Student: The nanobody covers a mostly helical surface of a putative chorismate mutase, along with an adjoining loop.

The target's sequence is: MDLADIRREIDQVDDELVNLLEKRMELVSQVVAYKQSSGRAILDRAREQAILDKVAAHVENKQYVETIVDSFADLMRHSREYQNKNLS

The starting nanobody is: EVQLVESGGGLVQPGGSLTLSCAASGFTFSRSDMAWYRQAPGKKRELVAAIDYLSNTDYMDSVKGRFTISRDNAKNSVYLQMNSLRAEDTAVYYCARDSVSPFRKTSWGQGTLVTVSS

Computed backbone of the complex, before any changes:
């Protein structure tokens, strides 16, 4: 498989990642609506730890585990930033 | 080099109050998540309170309503206000540049001792 073929396959994976991220953001928006009505805090440190532990356990090829876990940590930071902007 | 310097520990009676301070340098403080941990003799270090770069906070259950974490980005400092102190709060308290990821290095201060005793 040459570089152009590899990049084409990455593009296909990226399309699916975008769809999943959009679905994730739809759920985050529901969390925002819930927090507005309930007054719940945005940061849940124990939940974030539990999510990353599950992600690490789910990764089959462990040479990718650090990259995948850190990517999820950044997703959660961006989610909290979105929530902050939308909870006023 | 990341540096975290705690201060404000001491001896206090049950029901008393203390304010811990942590001066930070060597990293972009305003973009960083920070926390206070504590370690009692013979026990593992445990998270007490967390504050993210947006000032969202979270607390361990036993300190909710008694402790308040805060930050001052202009002073590169994080604080822990401890009220209604109990004997069980006796520990060395550590300031940390916090991370939930096991692959990101948590940076620690040297700690400040808090003793709650009659």

How are changes judged?

Tutor: Structures and effects on binding all come from computer prediction, with nothing measured at the bench. Each design is built on, and compared with, the best design so far. Numbering runs sequentially along each chain, without an antibody scheme.

Student: What does D58E+R104G do?

Tutor: It ranks about the same, so the start stays. In CDR2, Glu58 keeps the aspartate's hydrogen bond to the target's Arg45 backbone. In CDR3, Gly104 gives up salt bridges to target Asp70 and Asp74, and nearby hydrogen bonds disappear. The contacts don't explain why these losses go unpenalized.

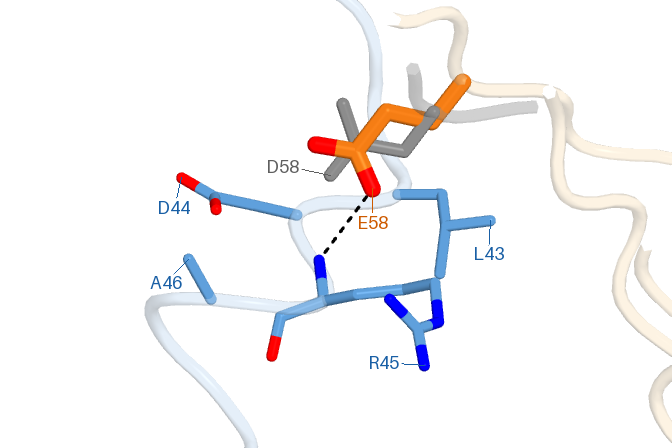
D58E is shown with the old side chain gray, the new one orange, and target Leu43, Asp44, Arg45 and Ala46 blue. The close-ups each come from a single predicted structure, whose polar contacts are dashed; the text goes by what most predictions agree on, which may be fewer bonds.

Student: And S99T?

Tutor: The ranking hardly moves, and the change is dropped. Ser99 in CDR3 only grazes target Arg45, whereas Thr99 makes a backbone hydrogen bond to it. Meanwhile, binder Val100 loses its backbone bond to target Gln49, perhaps cancelling the gain.

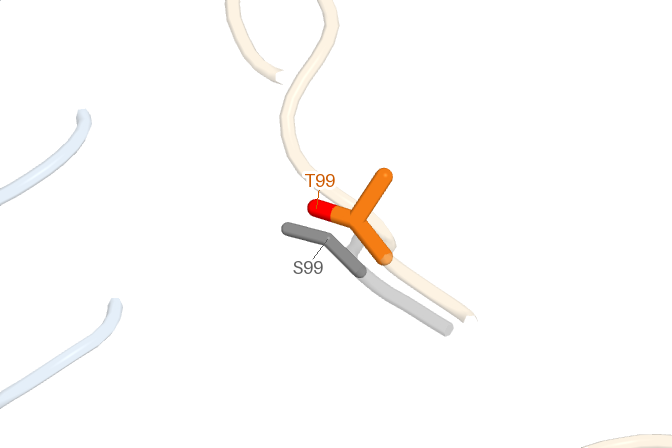
S99T is shown with no target residue near enough to draw.

Student: What about Y53D?

Tutor: This is expected to help, and it becomes the best design so far. Tyr53 in CDR2 lies against target Arg77 and hydrogen-bonds to Glu81; Asp53 instead forms a salt bridge with Arg77. That charge pairing seems to outweigh losses in CDR1: Arg31's backbone bond to Arg77, and Asp33's bridges to target Arg77 and Arg80.

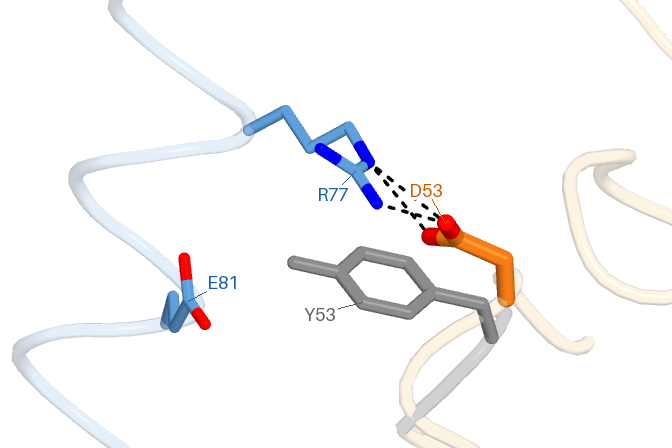
Y53D appears beside target Arg77 and Glu81.

Student: With Asp53 in place, how does S101F fare?

Tutor: It ranks lower. Ser101 in CDR3 now just brushes target Leu52, Val69 and Asp70, while phenylalanine presses against those and Ala73. Added contact need not be favorable, and a bulky nonpolar ring may be a poor neighbor for charged Asp70.

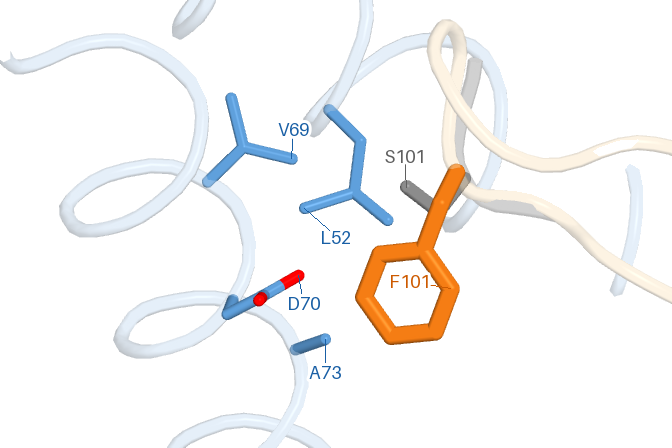
S101F is drawn with target Leu52, Val69, Asp70 and Ala73.

Student: What happens with D53E?

Tutor: It is expected to hurt, so Asp53 stays. Both acids form a salt bridge with target Arg77, leaving no explanation in the contacts. Possibly the longer, more flexible glutamate fits less neatly.

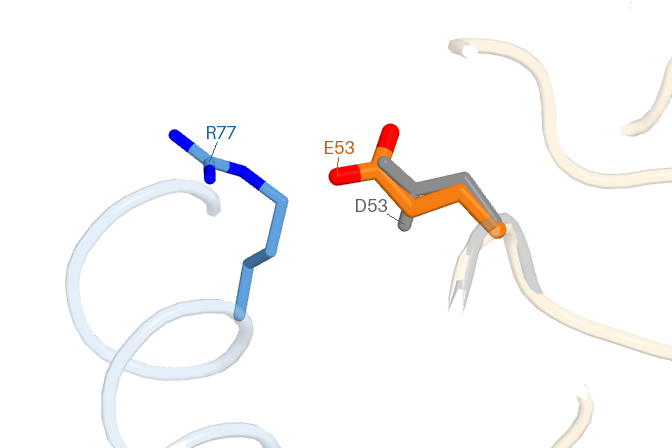
D53E is shown next to target Arg77.

Student: What does S99T do now that the binder carries Asp53?

Tutor: Here it ranks higher and is kept. Threonine again turns a glancing contact with target Arg45 into a backbone hydrogen bond, but this time nothing is lost elsewhere. That may be why the same change fares differently in this background.

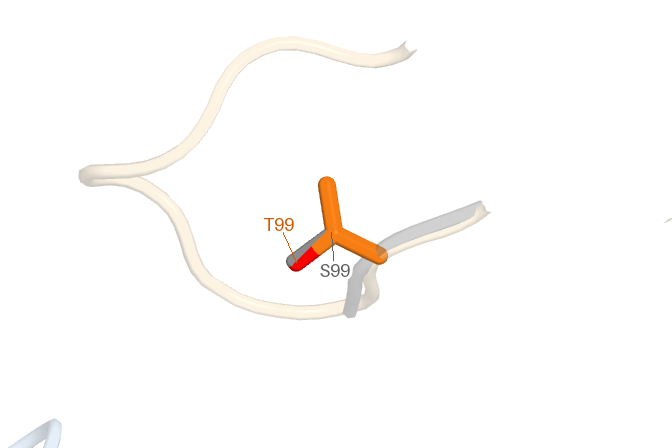
S99T appears alone, with no target residue within drawing range.

Student: How about A50Q?

Tutor: That design ranks far lower. Ala50 in CDR2 scarcely reaches target Leu43 and Arg45, and glutamine lies against both. Binder Val100 also trades target Glu48 for Leu52, suggesting that the larger side chain crowds this region.

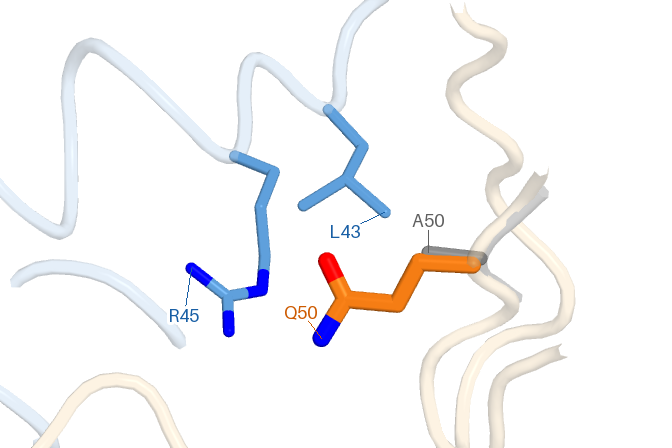
A50Q is pictured with target Leu43 and Arg45.

Student: And L54W+N56S?

Tutor: The pair is expected to hurt badly. Leu54 in CDR2 rests on target Arg77, Arg80 and Glu81; tryptophan leaves the arginines and meets Glu81, Asn84 and Lys85. Shortening binder Asn56 to serine loosens its contact with target Ile42. Either loss could be responsible.

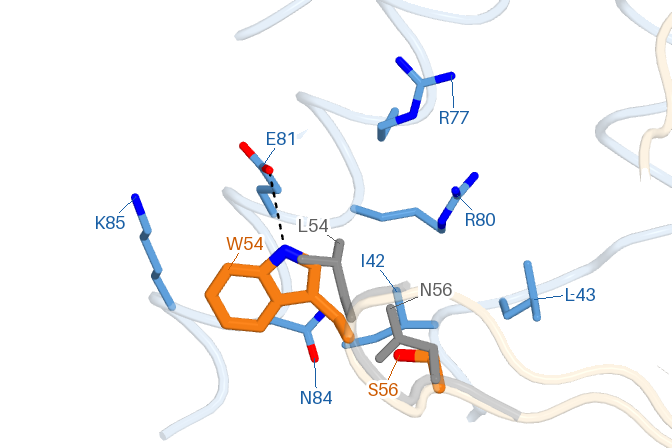
L54W+N56S is shown among target Ile42, Arg77, Arg80, Glu81, Asn84 and Lys85.

Student: Where does S101T land?

Tutor: Lower than the best design so far. Like serine, threonine only skims target Leu52, Val69 and Asp70, adding a faint touch on Ala73. Such similar contacts don't account for the drop.

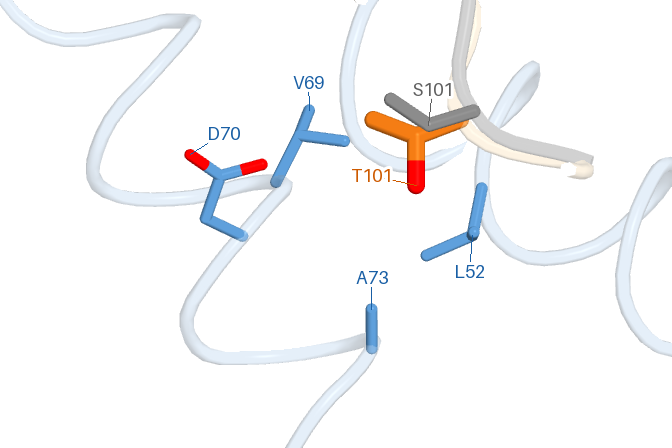
S101T appears with target Leu52, Val69, Asp70 and Ala73.

Student: What does D58H do?

Tutor: It ranks much lower. Histidine removes a negative charge near target Asp44 and still meets Leu43, but loses the hydrogen bond to the target's Arg45 backbone. Binder Thr99 loses its bond to Arg45 too. Those bonds probably matter more than the repulsion, which fits the earlier tolerance of glutamate.

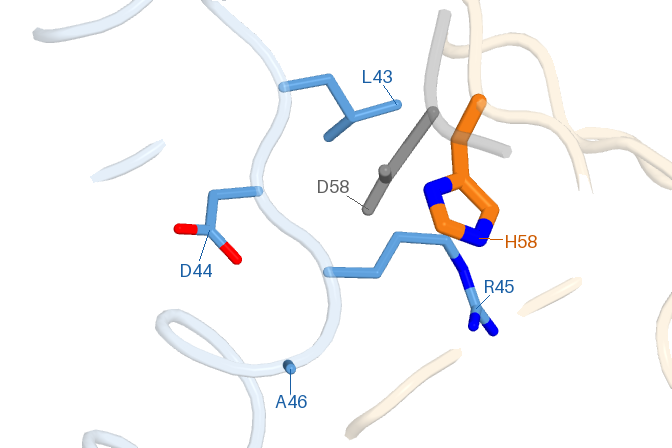
D58H is drawn beside target Leu43, Asp44, Arg45 and Ala46.

Student: And F103D?

Tutor: This is expected to hurt greatly. Phe103 in CDR3 covers target Ala56, Val65, Glu66 and Val69, whereas aspartate hardly reaches Val65. Binder Tyr37 and Thr99 also lose their bonds to target Arg45, despite some gains elsewhere. A largely hydrophobic patch bordered by an acid likely suits a ring far better than a carboxylate.

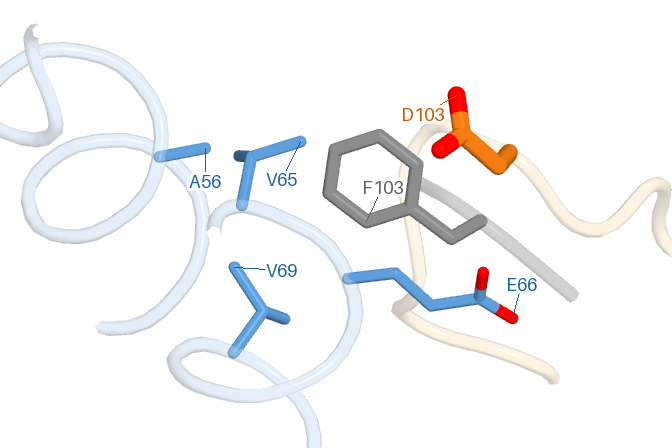
F103D is shown with target Ala56, Val65, Glu66 and Val69.

Student: What comes of D52I?

Tutor: A far lower ranking. Asp52 in CDR2 forms a salt bridge with target Arg80, which isoleucine cannot do. The binder can no longer be placed reliably, so its new contacts are unknown.

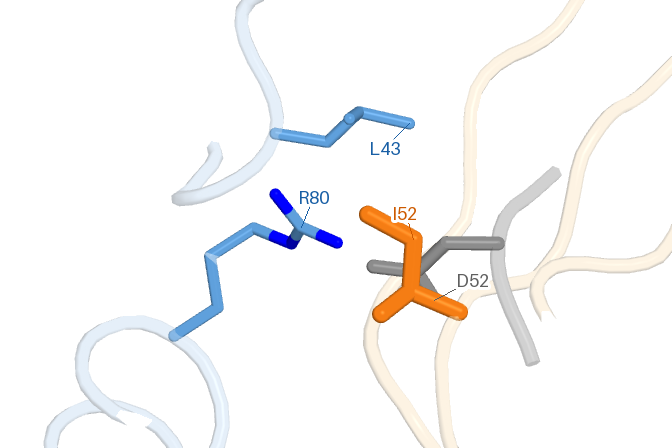
D52I is pictured with target Leu43 and Arg80.

Student: How does D33N compare?

Tutor: It comes out about level and isn't kept. Asp33 in CDR1 is by now only marginally in touch with target Arg80, and asparagine has no lasting contact. The charge seems dispensable in this background.

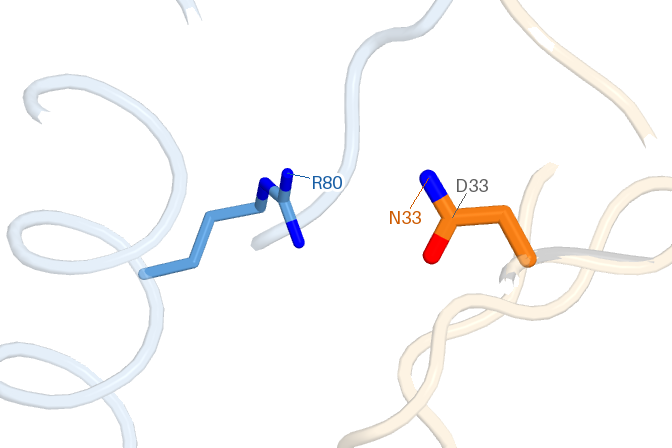
D33N appears with target Arg80.

Student: What about D33Y+V100N?

Tutor: Together they rank far lower. Tyr33 settles against target Leu43 and Arg45. Binder Val100 lies on target Arg45, Glu48 and Gln49; asparagine leaves Arg45, hydrogen-bonds to Glu48 and reaches Leu52. Crowding by tyrosine or the loss of valine's nonpolar contact could be at fault, but their effects aren't separated.

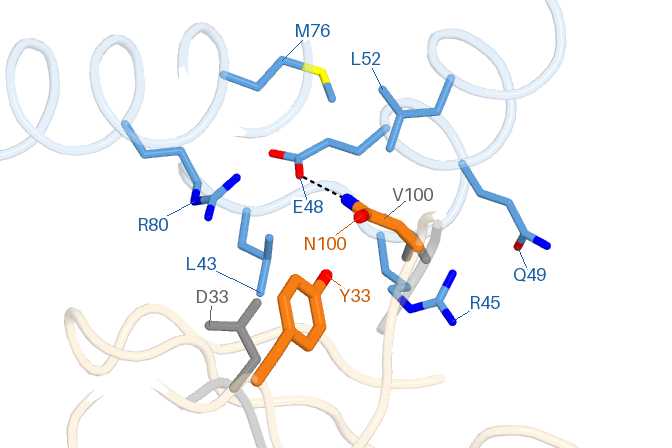
D33Y+V100N is drawn amid target Leu43, Arg45, Glu48, Gln49, Leu52 and Arg80.

Student: And D52K?

Tutor: It is expected to hurt severely. Lysine replaces the acidic partner of target Arg80 with a like charge, and again no dependable binding arrangement emerges. With both nonpolar and positive replacements faring poorly, the salt bridge looks important.

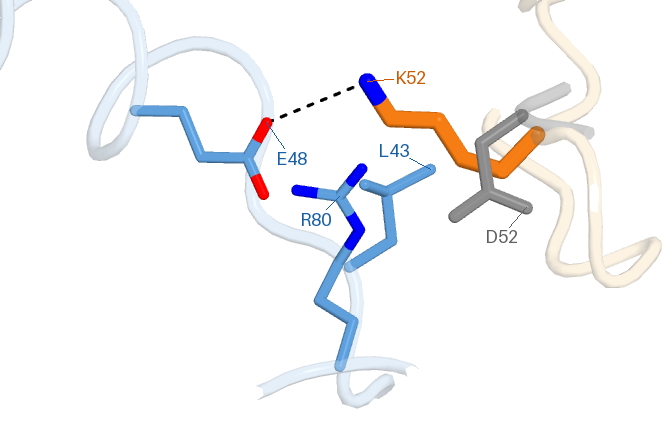
D52K is shown with target Leu43, Glu48 and Arg80.

Student: How does D53Y+R104K do?

Tutor: It falls much lower in the ranking. Lys104 keeps arginine's bridge to target Asp70. Tyr53 exchanges the bridge to target Arg77 for packing and a hydrogen bond to Glu81, while binder Asp33 regains its bridges and Leu54 slips off Arg77. The earlier Y53D result points toward losing Asp53 as a cause, though lysine may contribute.

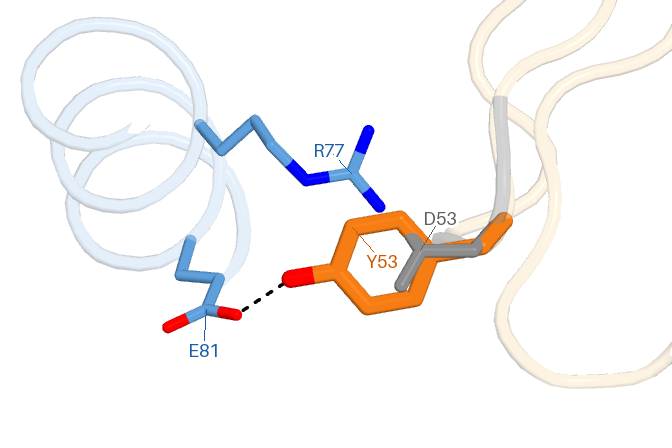
D53Y appears next to target Arg77 and Glu81.

Student: What is the effect of V100I?

Tutor: Essentially none on the ranking, so valine stays. Isoleucine preserves the contacts with target Arg45, Glu48 and Gln49 and adds Leu52. There appears to be room for another carbon, but little reward.

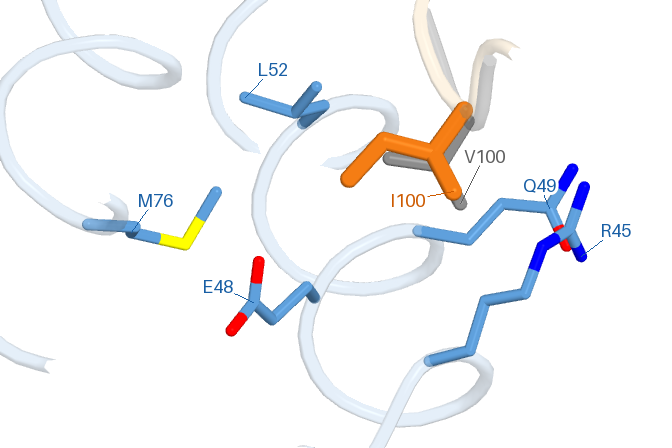
V100I is pictured with target Arg45, Glu48, Gln49, Leu52 and Met76.

Student: And S101N+T106I?

Tutor: This design ranks higher, and both changes are kept. Asn101 hydrogen-bonds to target Asp70, which serine only brushes. Also in CDR3, Thr106 has no stable contact, and isoleucine just grazes target Arg45. An amide reaching Asp70 plausibly offers what phenylalanine and threonine don't, but neither change can be credited alone.

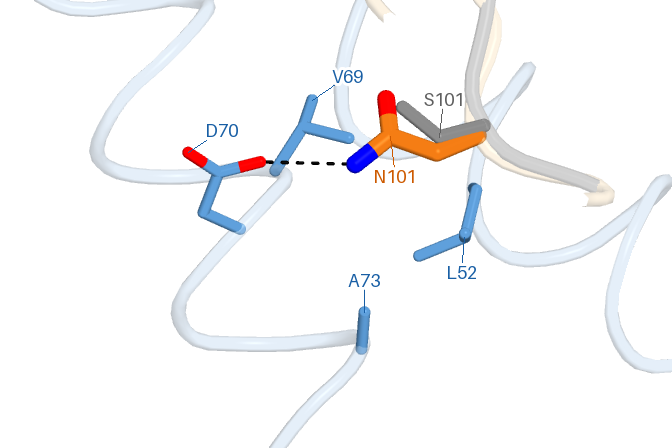
S101N is drawn with target Leu52, Val69, Asp70 and Ala73.

Student: Which design is best overall?

Tutor: The one carrying Y53D+S99T+S101N+T106I. It ranks far higher than the start, and its interface is predicted with confidence.

Its sequence is: EVQLVESGGGLVQPGGSLTLSCAASGFTFSRSDMAWYRQAPGKKRELVAAIDDLSNTDYMDSVKGRFTISRDNAKNSVYLQMNSLRAEDTAVYYCARDTVNPFRKISWGQGTLVTVSS

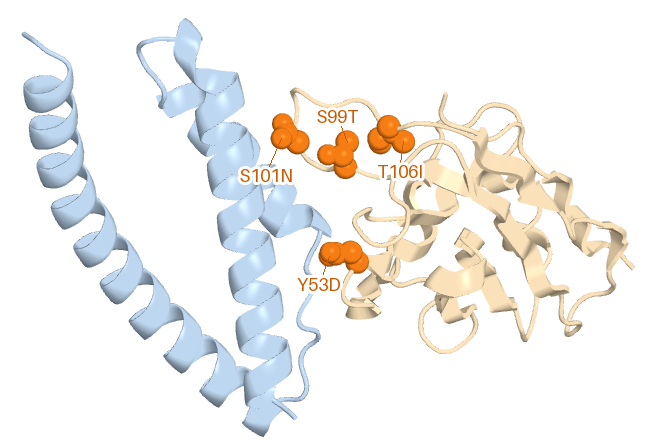
The whole final complex shows the target pale blue, the binder pale orange, and side chains that differ from the start as orange spheres.

Student: So what does this target want from a binder?

Tutor: The predictions favor aspartates at binder positions 52 and 53, facing target Arg80 and Arg77, with Leu54 alongside. They favor surrounding target Arg45, with an acid at 58 bonding to its backbone, a salt bridge from Asp98, hydrogen bonds from Tyr37 and Thr99, and valine or isoleucine at 100. Phe103 supplies a ring for the patch around target Val65 and Val69, while Asn101, favored together with Ile106, gives target Asp70 a polar partner.

They disfavor removing the acids at 52 or 58, lengthening the one at 53, and putting an acid at 103. Glutamine at 50 and phenylalanine or threonine at 101 are also expected to hurt, as are the pairs L54W+N56S and D33Y+V100N. For predicted binding here, well-matched chemistry seems to count for more than extra bulk.